# A nanobody against S-adenosylmethionine tRNA ribosyltransferase

The target was S-adenosylmethionine tRNA ribosyltransferase from Actinomycetes.

Target sequence: MGAGPLRERLRAAILALAFARGADSSTCPSDAARALADDWRPLLPQARELARELARTGEVRLTQRGRSVDPDGEWEGPIRIRLPGHANG

Starting nanobody: EVQLVESGGGLVQPGGSLRLSCAASGFTISLYLASWVRQAPGKGLEWIGTILDDGFTIYNPSLKSLVTISRDNSKNTLYLQMNSLRAEDTATYYCAAARIVPGLGRRSGGAYWGQGTTVTVSS

Structure prediction before any mutation:
Amino acid sequence: MGAGPLRERLRAAILALAFARGADSSTCPSDAARALADDWRPLLPQARELARELARTGEVRLTQRGRSVDPDGEWEGPIRIRLPGHANG
Amino acid sequence: EVQLVESGGGLVQPGGSLRLSCAASGFTISLYLASWVRQAPGKGLEWIGTILDDGFTIYNPSLKSLVTISRDNSKNTLYLQMNSLRAEDTATYYCAAARIVPGLGRRSGGAYWGQGTTVTVSS
Repeated sequence: MGAGPLRERLRAAILALAFARGADSSTCPSDAARALADDWRPLLPQARELARELARTGEVRLTQRGRSVDPDGEWEGPIRIRLPGHANG
Repeated sequence: EVQLVESGGGLVQPGGSLRLSCAASGFTISLYLASWVRQAPGKGLEWIGTILDDGFTIYNPSLKSLVTISRDNSKNTLYLQMNSLRAEDTATYYCAAARIVPGLGRRSGGAYWGQGTTVTVSS
């Protein structure tokens, strides 16, 4: 069936945003949360976890300050979510 | 074989409305994440919104009040309705379809793009 649960909709939002921003840009967990709900802050923890999951499977890449970060690591501050495959340019 | 073809672009006056179409062939668009994206001259890609396989619609919050995305499954066609158009809405508008599976997000990983249709908002 389709993406009925909130989690699947948020995952779809992350992927849609990363894809739409293209190889030369990025998105972030708050972009996806805001796209899904006006009261978006409660969605941030789940959006961050979904970003980690997608990075673990290679569907996106996480960066901070222009550098790739380990999806299983602890990071402080904002992260960016990007399309995969441009790290080795 | 597989194609997305946008249409409905053109010249429109400020304050006007326009409906764009995206006809899919070679695959069933309702099984994909279907998105509208635009690129204004000299700028990067801007996501407009996405319709999910169950019909739920997600929009860029900055555009939410101005746009509506819909899909007609019997025609295998995605639509973008735009209202209260302004000069900054001048752009090439693209539709894109990406499958909800692992590997999404690569250029060859189950995503299709149209060639775009141009909208010009000018007096």

All structures and binding outcomes described here were predicted by computation, and none was measured.

## The contacts around target Leu36 and Phe19

The first design changed the binder's isoleucine 58 to leucine, alanine 98 to leucine and glycine 109 to asparagine (numbered sequentially along the chain). Ile58 had rested against target Ala13 and Leu36, while the other two had no steady contact. The modelled interface improved, and this design became the baseline. Leu58 kept the same partners, Leu98 reached target Leu15 and Phe19, and Asn109 grazed target Phe19 and Glu59. Binder Ile100 also settled against target Leu15. Greater hydrophobic burial probably helped, although the substitutions were not separated.

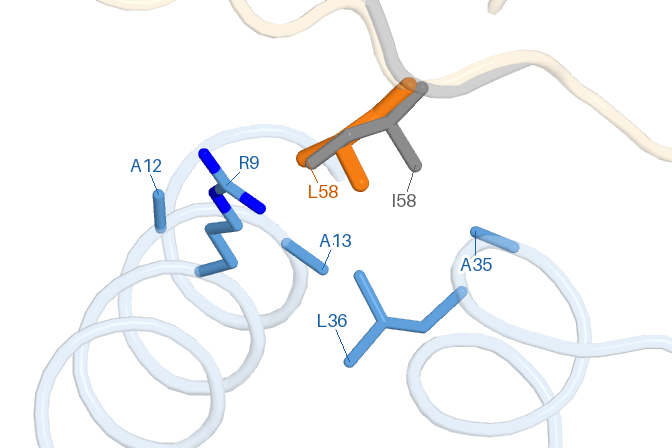
Isoleucine 58 (gray) to leucine (orange), with target residues including Ala13 and Leu36 in blue. The close-ups each come from a single predicted structure, whose polar contacts are dashed; only those that persist from model to model count as bonds in the text.

Next, alanine 111, which lay against target Phe19, was changed to glycine. Predicted affinity was higher, and the substitution was kept. Gly111 only skimmed the ring, but binder Ala96 and Trp113 now met it, and Trp113 also reached target Ala20. Removing a methyl group may have let these neighbors approach.

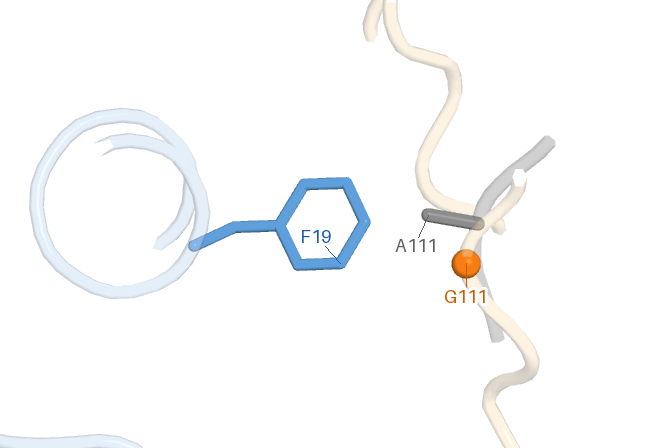
Alanine 111 to glycine, beside target Phe19.

## The CDR3 loop

Changing glycine 105 to serine altered a residue that brushed target Thr57 and Gly58. Predicted binding hardly moved, so the baseline stood. Ser105 made only a glancing contact with target Glu59, apparently too little to matter.

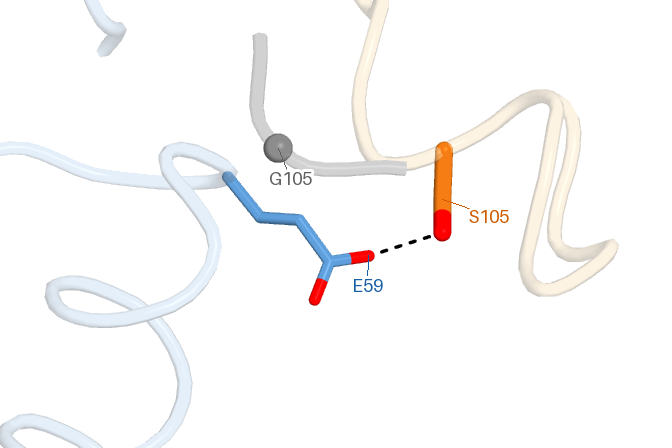
Glycine 105 to serine, near target Glu59.

Another design combined isoleucine 100 to lysine with tyrosine 112 to valine. Ile100 had leaned on target Leu15, and Tyr112 had grazed target Phe19. The calculation showed no clear preference, and neither was kept. Lys100 lost steady contact while Val112 still grazed the ring, suggesting that the packing at position 100 was dispensable.

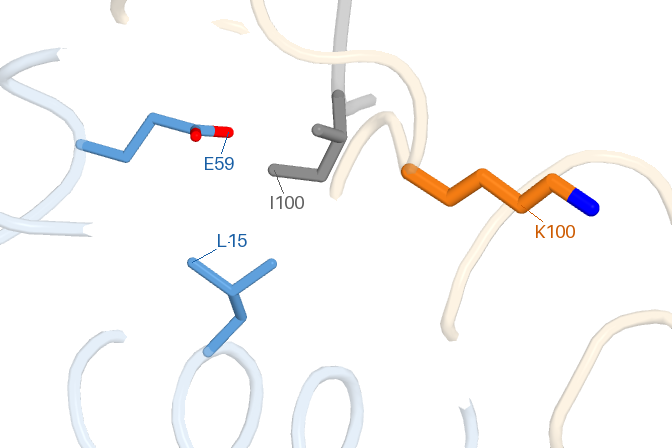
Isoleucine 100 to lysine, with target Leu15 and Glu59.

## Side chains facing the target's helices

Leucine 58 to tyrosine was paired with arginine 107 to leucine. Leu58 had sat against target Ala13 and Leu36, whereas Arg107 lightly touched target Thr57. The pair was strongly disfavored by the calculation and was dropped. No reliable binding arrangement emerged. Crowding by the tyrosine ring was plausible, but this design alone could not distinguish the two effects.

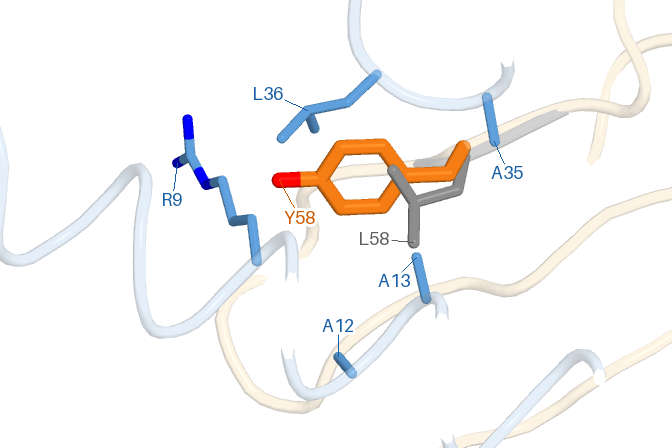
Leucine 58 to tyrosine, overlaid on the baseline pose near target Ala13 and Leu36.

Phenylalanine 56, which contacted target Arg9 and Leu36, was then changed to arginine. Predicted affinity was far lower, and phenylalanine stayed. The binder could not be placed with confidence, perhaps because a positive charge had replaced a nonpolar ring beside the positive target Arg9.

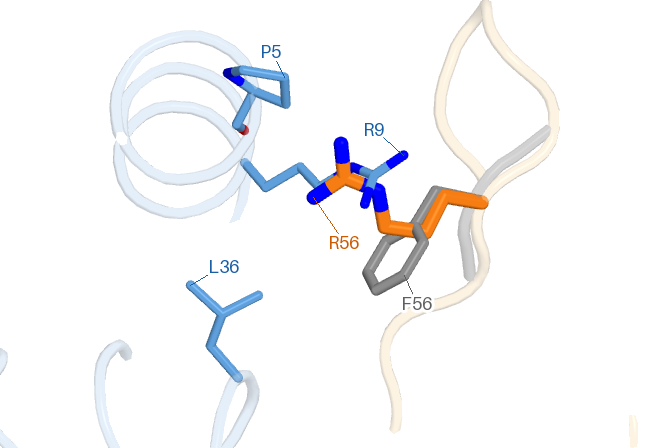
Phenylalanine 56 to arginine, overlaid on the baseline pose near target Pro5, Arg9 and Leu36.

Changing leucine 98 to valine shortened the side chain that spanned target Leu15 and Phe19. This was predicted to diminish binding sharply and was not retained. The binder's position became uncertain. Valine is also hydrophobic, so leucine's reach and shape were probably what counted.

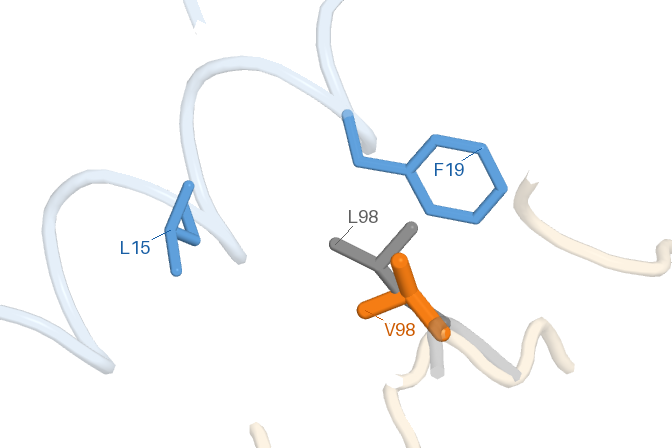
Leucine 98 to valine, overlaid on the baseline pose beside target Leu15 and Phe19.

## CDR2 and target Arg9

The next design changed aspartate 54 to phenylalanine and phenylalanine 56 to tyrosine. Asp54 had formed a salt bridge with target Arg9, while Phe56 lay against that arginine and target Leu36. The modelled interface deteriorated, leaving the baseline in place. Phe54 scarcely reached the arginine, and Tyr56 still rested on it but lost the leucine. Either loss could have contributed.

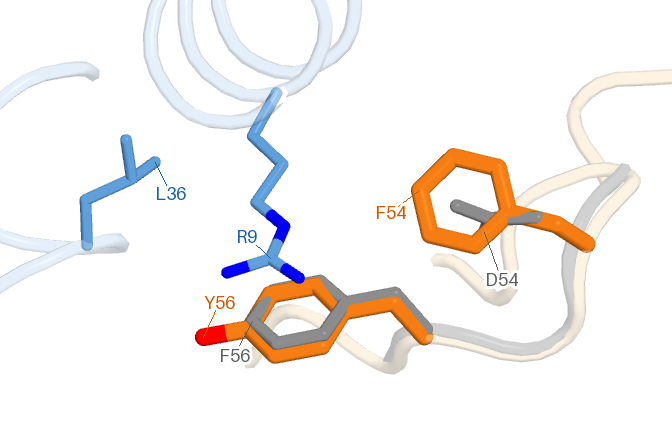
Aspartate 54 to phenylalanine and phenylalanine 56 to tyrosine, with target Arg9 and Leu36.

The same contacts, plus that of binder Ile100 with target Leu15, were involved in changing aspartate 54 to glycine, phenylalanine 56 to glutamate and isoleucine 100 to alanine. Predicted affinity was much lower, and all three were discarded. Gly54 and Ala100 had no steady partners. Glu56 lay along target Arg9 and formed a salt bridge with it, but missed target Leu36. The relocated ion pair apparently could not offset what was lost.

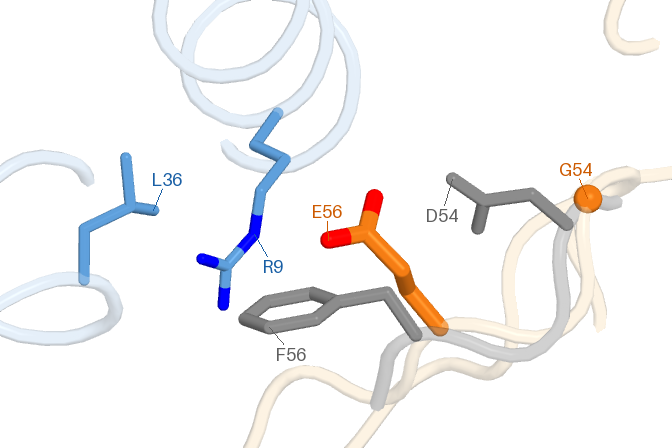
Aspartate 54 to glycine and phenylalanine 56 to glutamate, with target Arg9 and Leu36.

## The helical surface from target Ala12 to Leu15

Isoleucine 100, still against target Leu15, was changed to asparagine alone. The modelled interface was about as good as before, and the baseline held. Asn100 kept only a faint contact with that leucine, again suggesting that little depended on this packing.

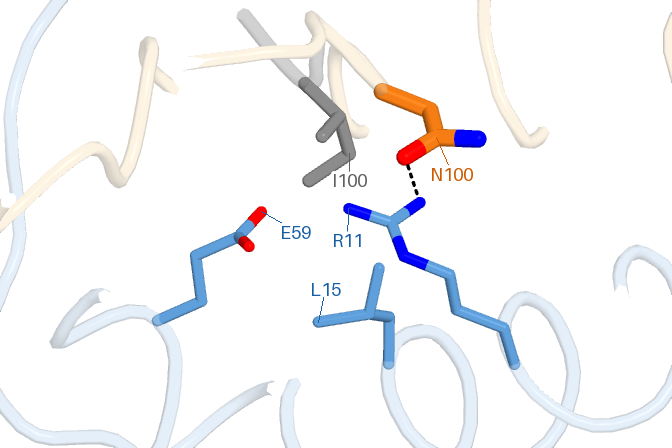
Isoleucine 100 to asparagine, among target Arg11, Leu15 and Glu59.

Binder threonine 57 to isoleucine came together with isoleucine 100 to valine. The threonine had no steady partner, and Ile100 touched target Leu15. The calculation favored this design, which became the baseline. Ile57 made no steady contact either, and Val100 kept the same partner, so the contacts did not explain the gain.

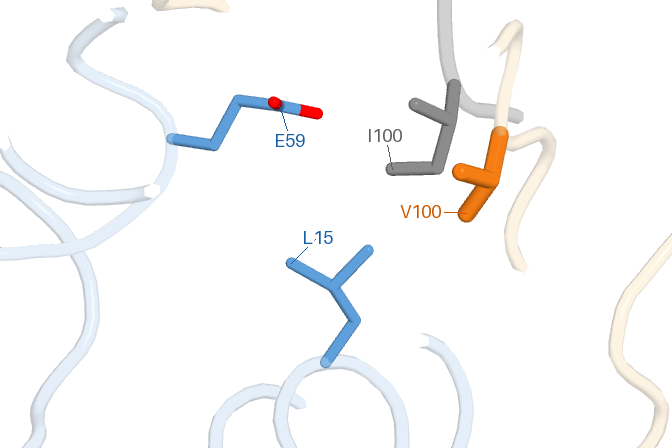
Isoleucine 100 to valine, with target Leu15 and Glu59.

Leucine 58 to histidine placed a polar ring where leucine had met target Ala13 and Leu36. The modelled interface deteriorated severely, and leucine was retained. No dependable pose was found. Histidine probably suited this nonpolar patch in neither shape nor polarity.

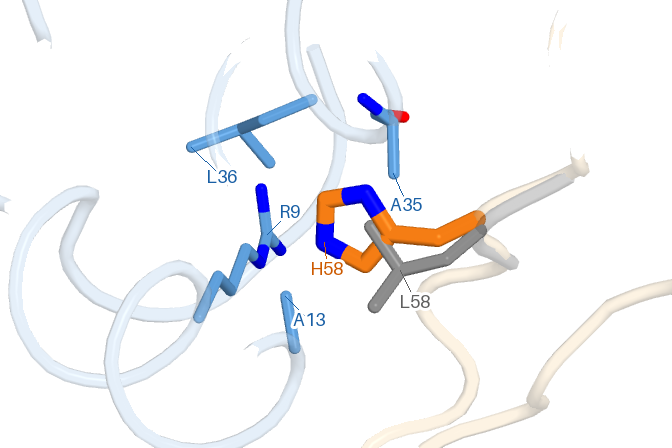
Leucine 58 to histidine, overlaid on the baseline pose near target Ala13 and Leu36.

A further design changed leucine 33 to aspartate and tyrosine 112 to leucine. Leu33 had covered target Ala12, and Tyr112 had brushed target Phe19. Predicted affinity was lower, so neither was adopted. Asp33 only grazed its partner, and Leu112 had none. The binder also shifted, with its Leu98 trading target Leu15 for Ala16 and its Trp113 losing target Ala20. A charge facing a nonpolar surface was a likely cause, though position 112 may have contributed.

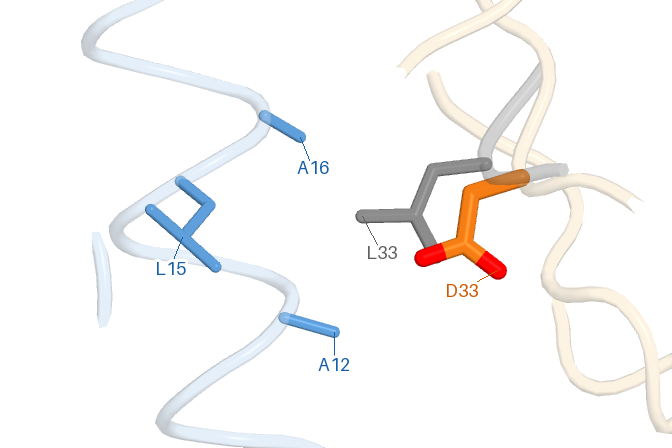
Leucine 33 to aspartate, facing target Ala12, Leu15 and Ala16.

## CDR2 and the middle of CDR3

Aspartate 54 to tyrosine, phenylalanine 56 to alanine and arginine 106 to histidine were made together. Asp54 and Phe56 had held target Arg9, Phe56 also met target Leu36, and Arg106 skimmed target Thr57, Gly58 and Glu59. The combination was heavily disfavored by the calculation and set aside. Tyr54 hardly touched target Arg9, Ala56 lost contact, and His106 brushed only target Glu59. Losing both the salt bridge and the aromatic packing probably accounted for much of the decline.

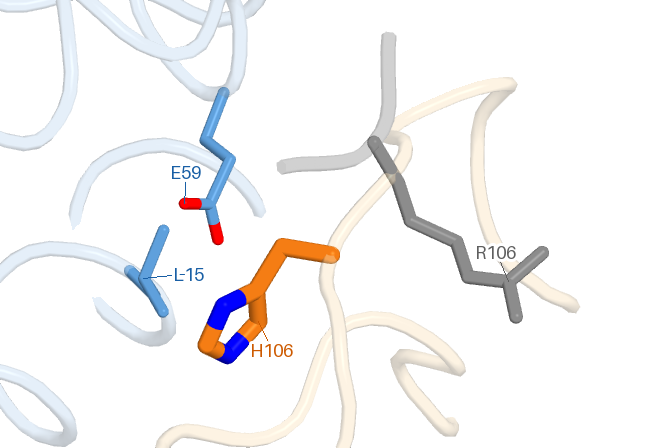
Arginine 106 to histidine, near target Leu15 and Glu59.

Aspartate 53, which had no steady target contact, was changed to proline. Predicted affinity was essentially unchanged, and the baseline remained. Pro53 likewise stayed clear of the target, and the loop seemed to tolerate its rigidity.

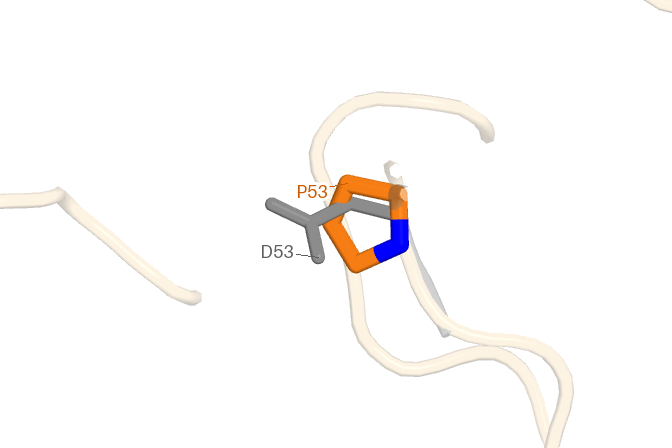
Aspartate 53 to proline, with no target residue close enough to be shown.

Leucine 58 to tyrosine was then made alone, at the contact with target Ala13 and Leu36. It was predicted to diminish binding greatly and was dropped. Once more the binder had no reliable placement, so this substitution was sufficient to account for the earlier result with Leu107. As with histidine, a ring apparently fitted poorly here.

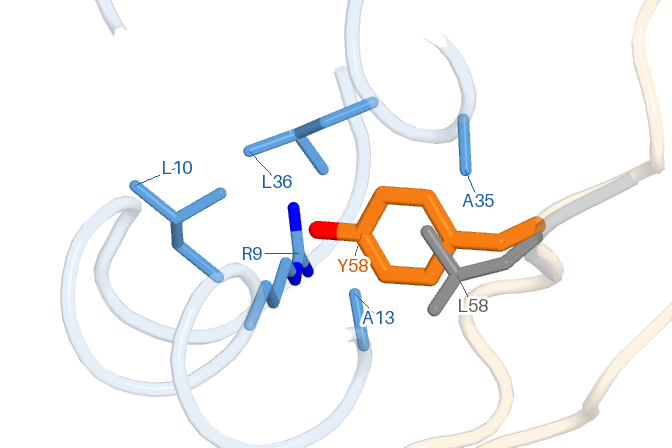
Leucine 58 to tyrosine, overlaid on the baseline pose near target Leu10, Ala13 and Leu36.

## CDR3 near the target's Glu59 loop

Arginine 107, in light contact with target Thr57 and Gly58, was changed to methionine. The calculation rated the two designs about equally, so arginine stayed. Met107 nestled against target Phe19 and Leu83, and the contacts did not reveal why this added packing brought no gain.

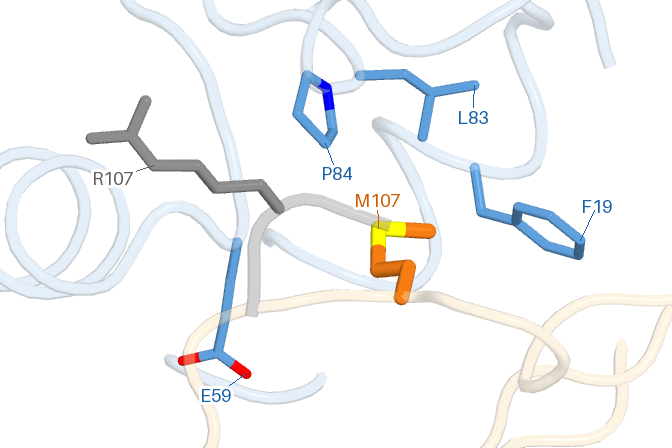
Arginine 107 to methionine, with target Phe19, Glu59, Leu83 and Pro84.

Arginine 106 to proline replaced a residue that skimmed target Thr57, Gly58 and Glu59. This was predicted to boost binding and was carried forward. Pro106 lay against target Ala12 and Leu15. Binder Arg107 gained a salt bridge with target Glu59, while binder Ser108 pressed against that glutamate and hydrogen-bonded to its backbone. Proline may have held the loop in a shape that allowed both the nonpolar and the polar contacts.

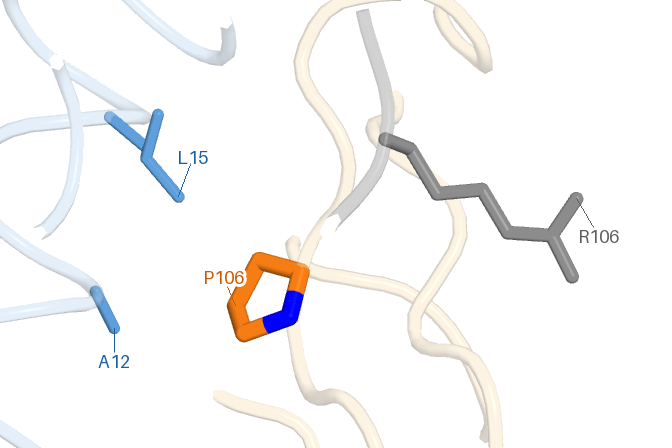
Arginine 106 to proline, beside target Ala12 and Leu15.

## The whole interface

That design was the best overall, with a confidently modelled interface and far higher predicted affinity than the starting nanobody. It carried Ile57, Leu58, Leu98, Val100, Pro106, Asn109 and Gly111.

Final nanobody: EVQLVESGGGLVQPGGSLRLSCAASGFTISLYLASWVRQAPGKGLEWIGTILDDGFILYNPSLKSLVTISRDNSKNTLYLQMNSLRAEDTATYYCAALRVVPGLGPRSNGGYWGQGTTVTVSS

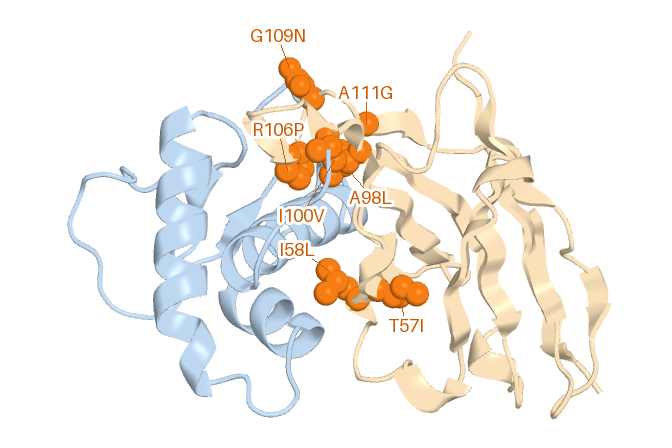
The final complex, with the target pale blue, the binder pale orange and side chains that differ from the start as orange spheres.

The predictions favored a binder that covered the target's helical face with well-fitted nonpolar side chains. Position 58 suited a branched aliphatic residue against target Ala13 and Leu36, and position 98 called for leucine's reach to target Leu15 and Phe19. Glycine at 111 appeared to make room for binder Ala96 and Trp113. Binder Leu33, Val37, Trp47, Thr50 and Leu52 supplied further packing, though of these only Leu33 was varied.

Around that core, the calculation preferred binder Asp54 and Phe56 at target Arg9, and Pro106 with Arg107 and Ser108 engaging target Glu59. It disfavored tyrosine or histidine at 58, valine at 98 and arginine at 56, as well as combinations that replaced both Asp54 and Phe56 or put aspartate at 33. Positions 53, 100 and 105 appeared more tolerant.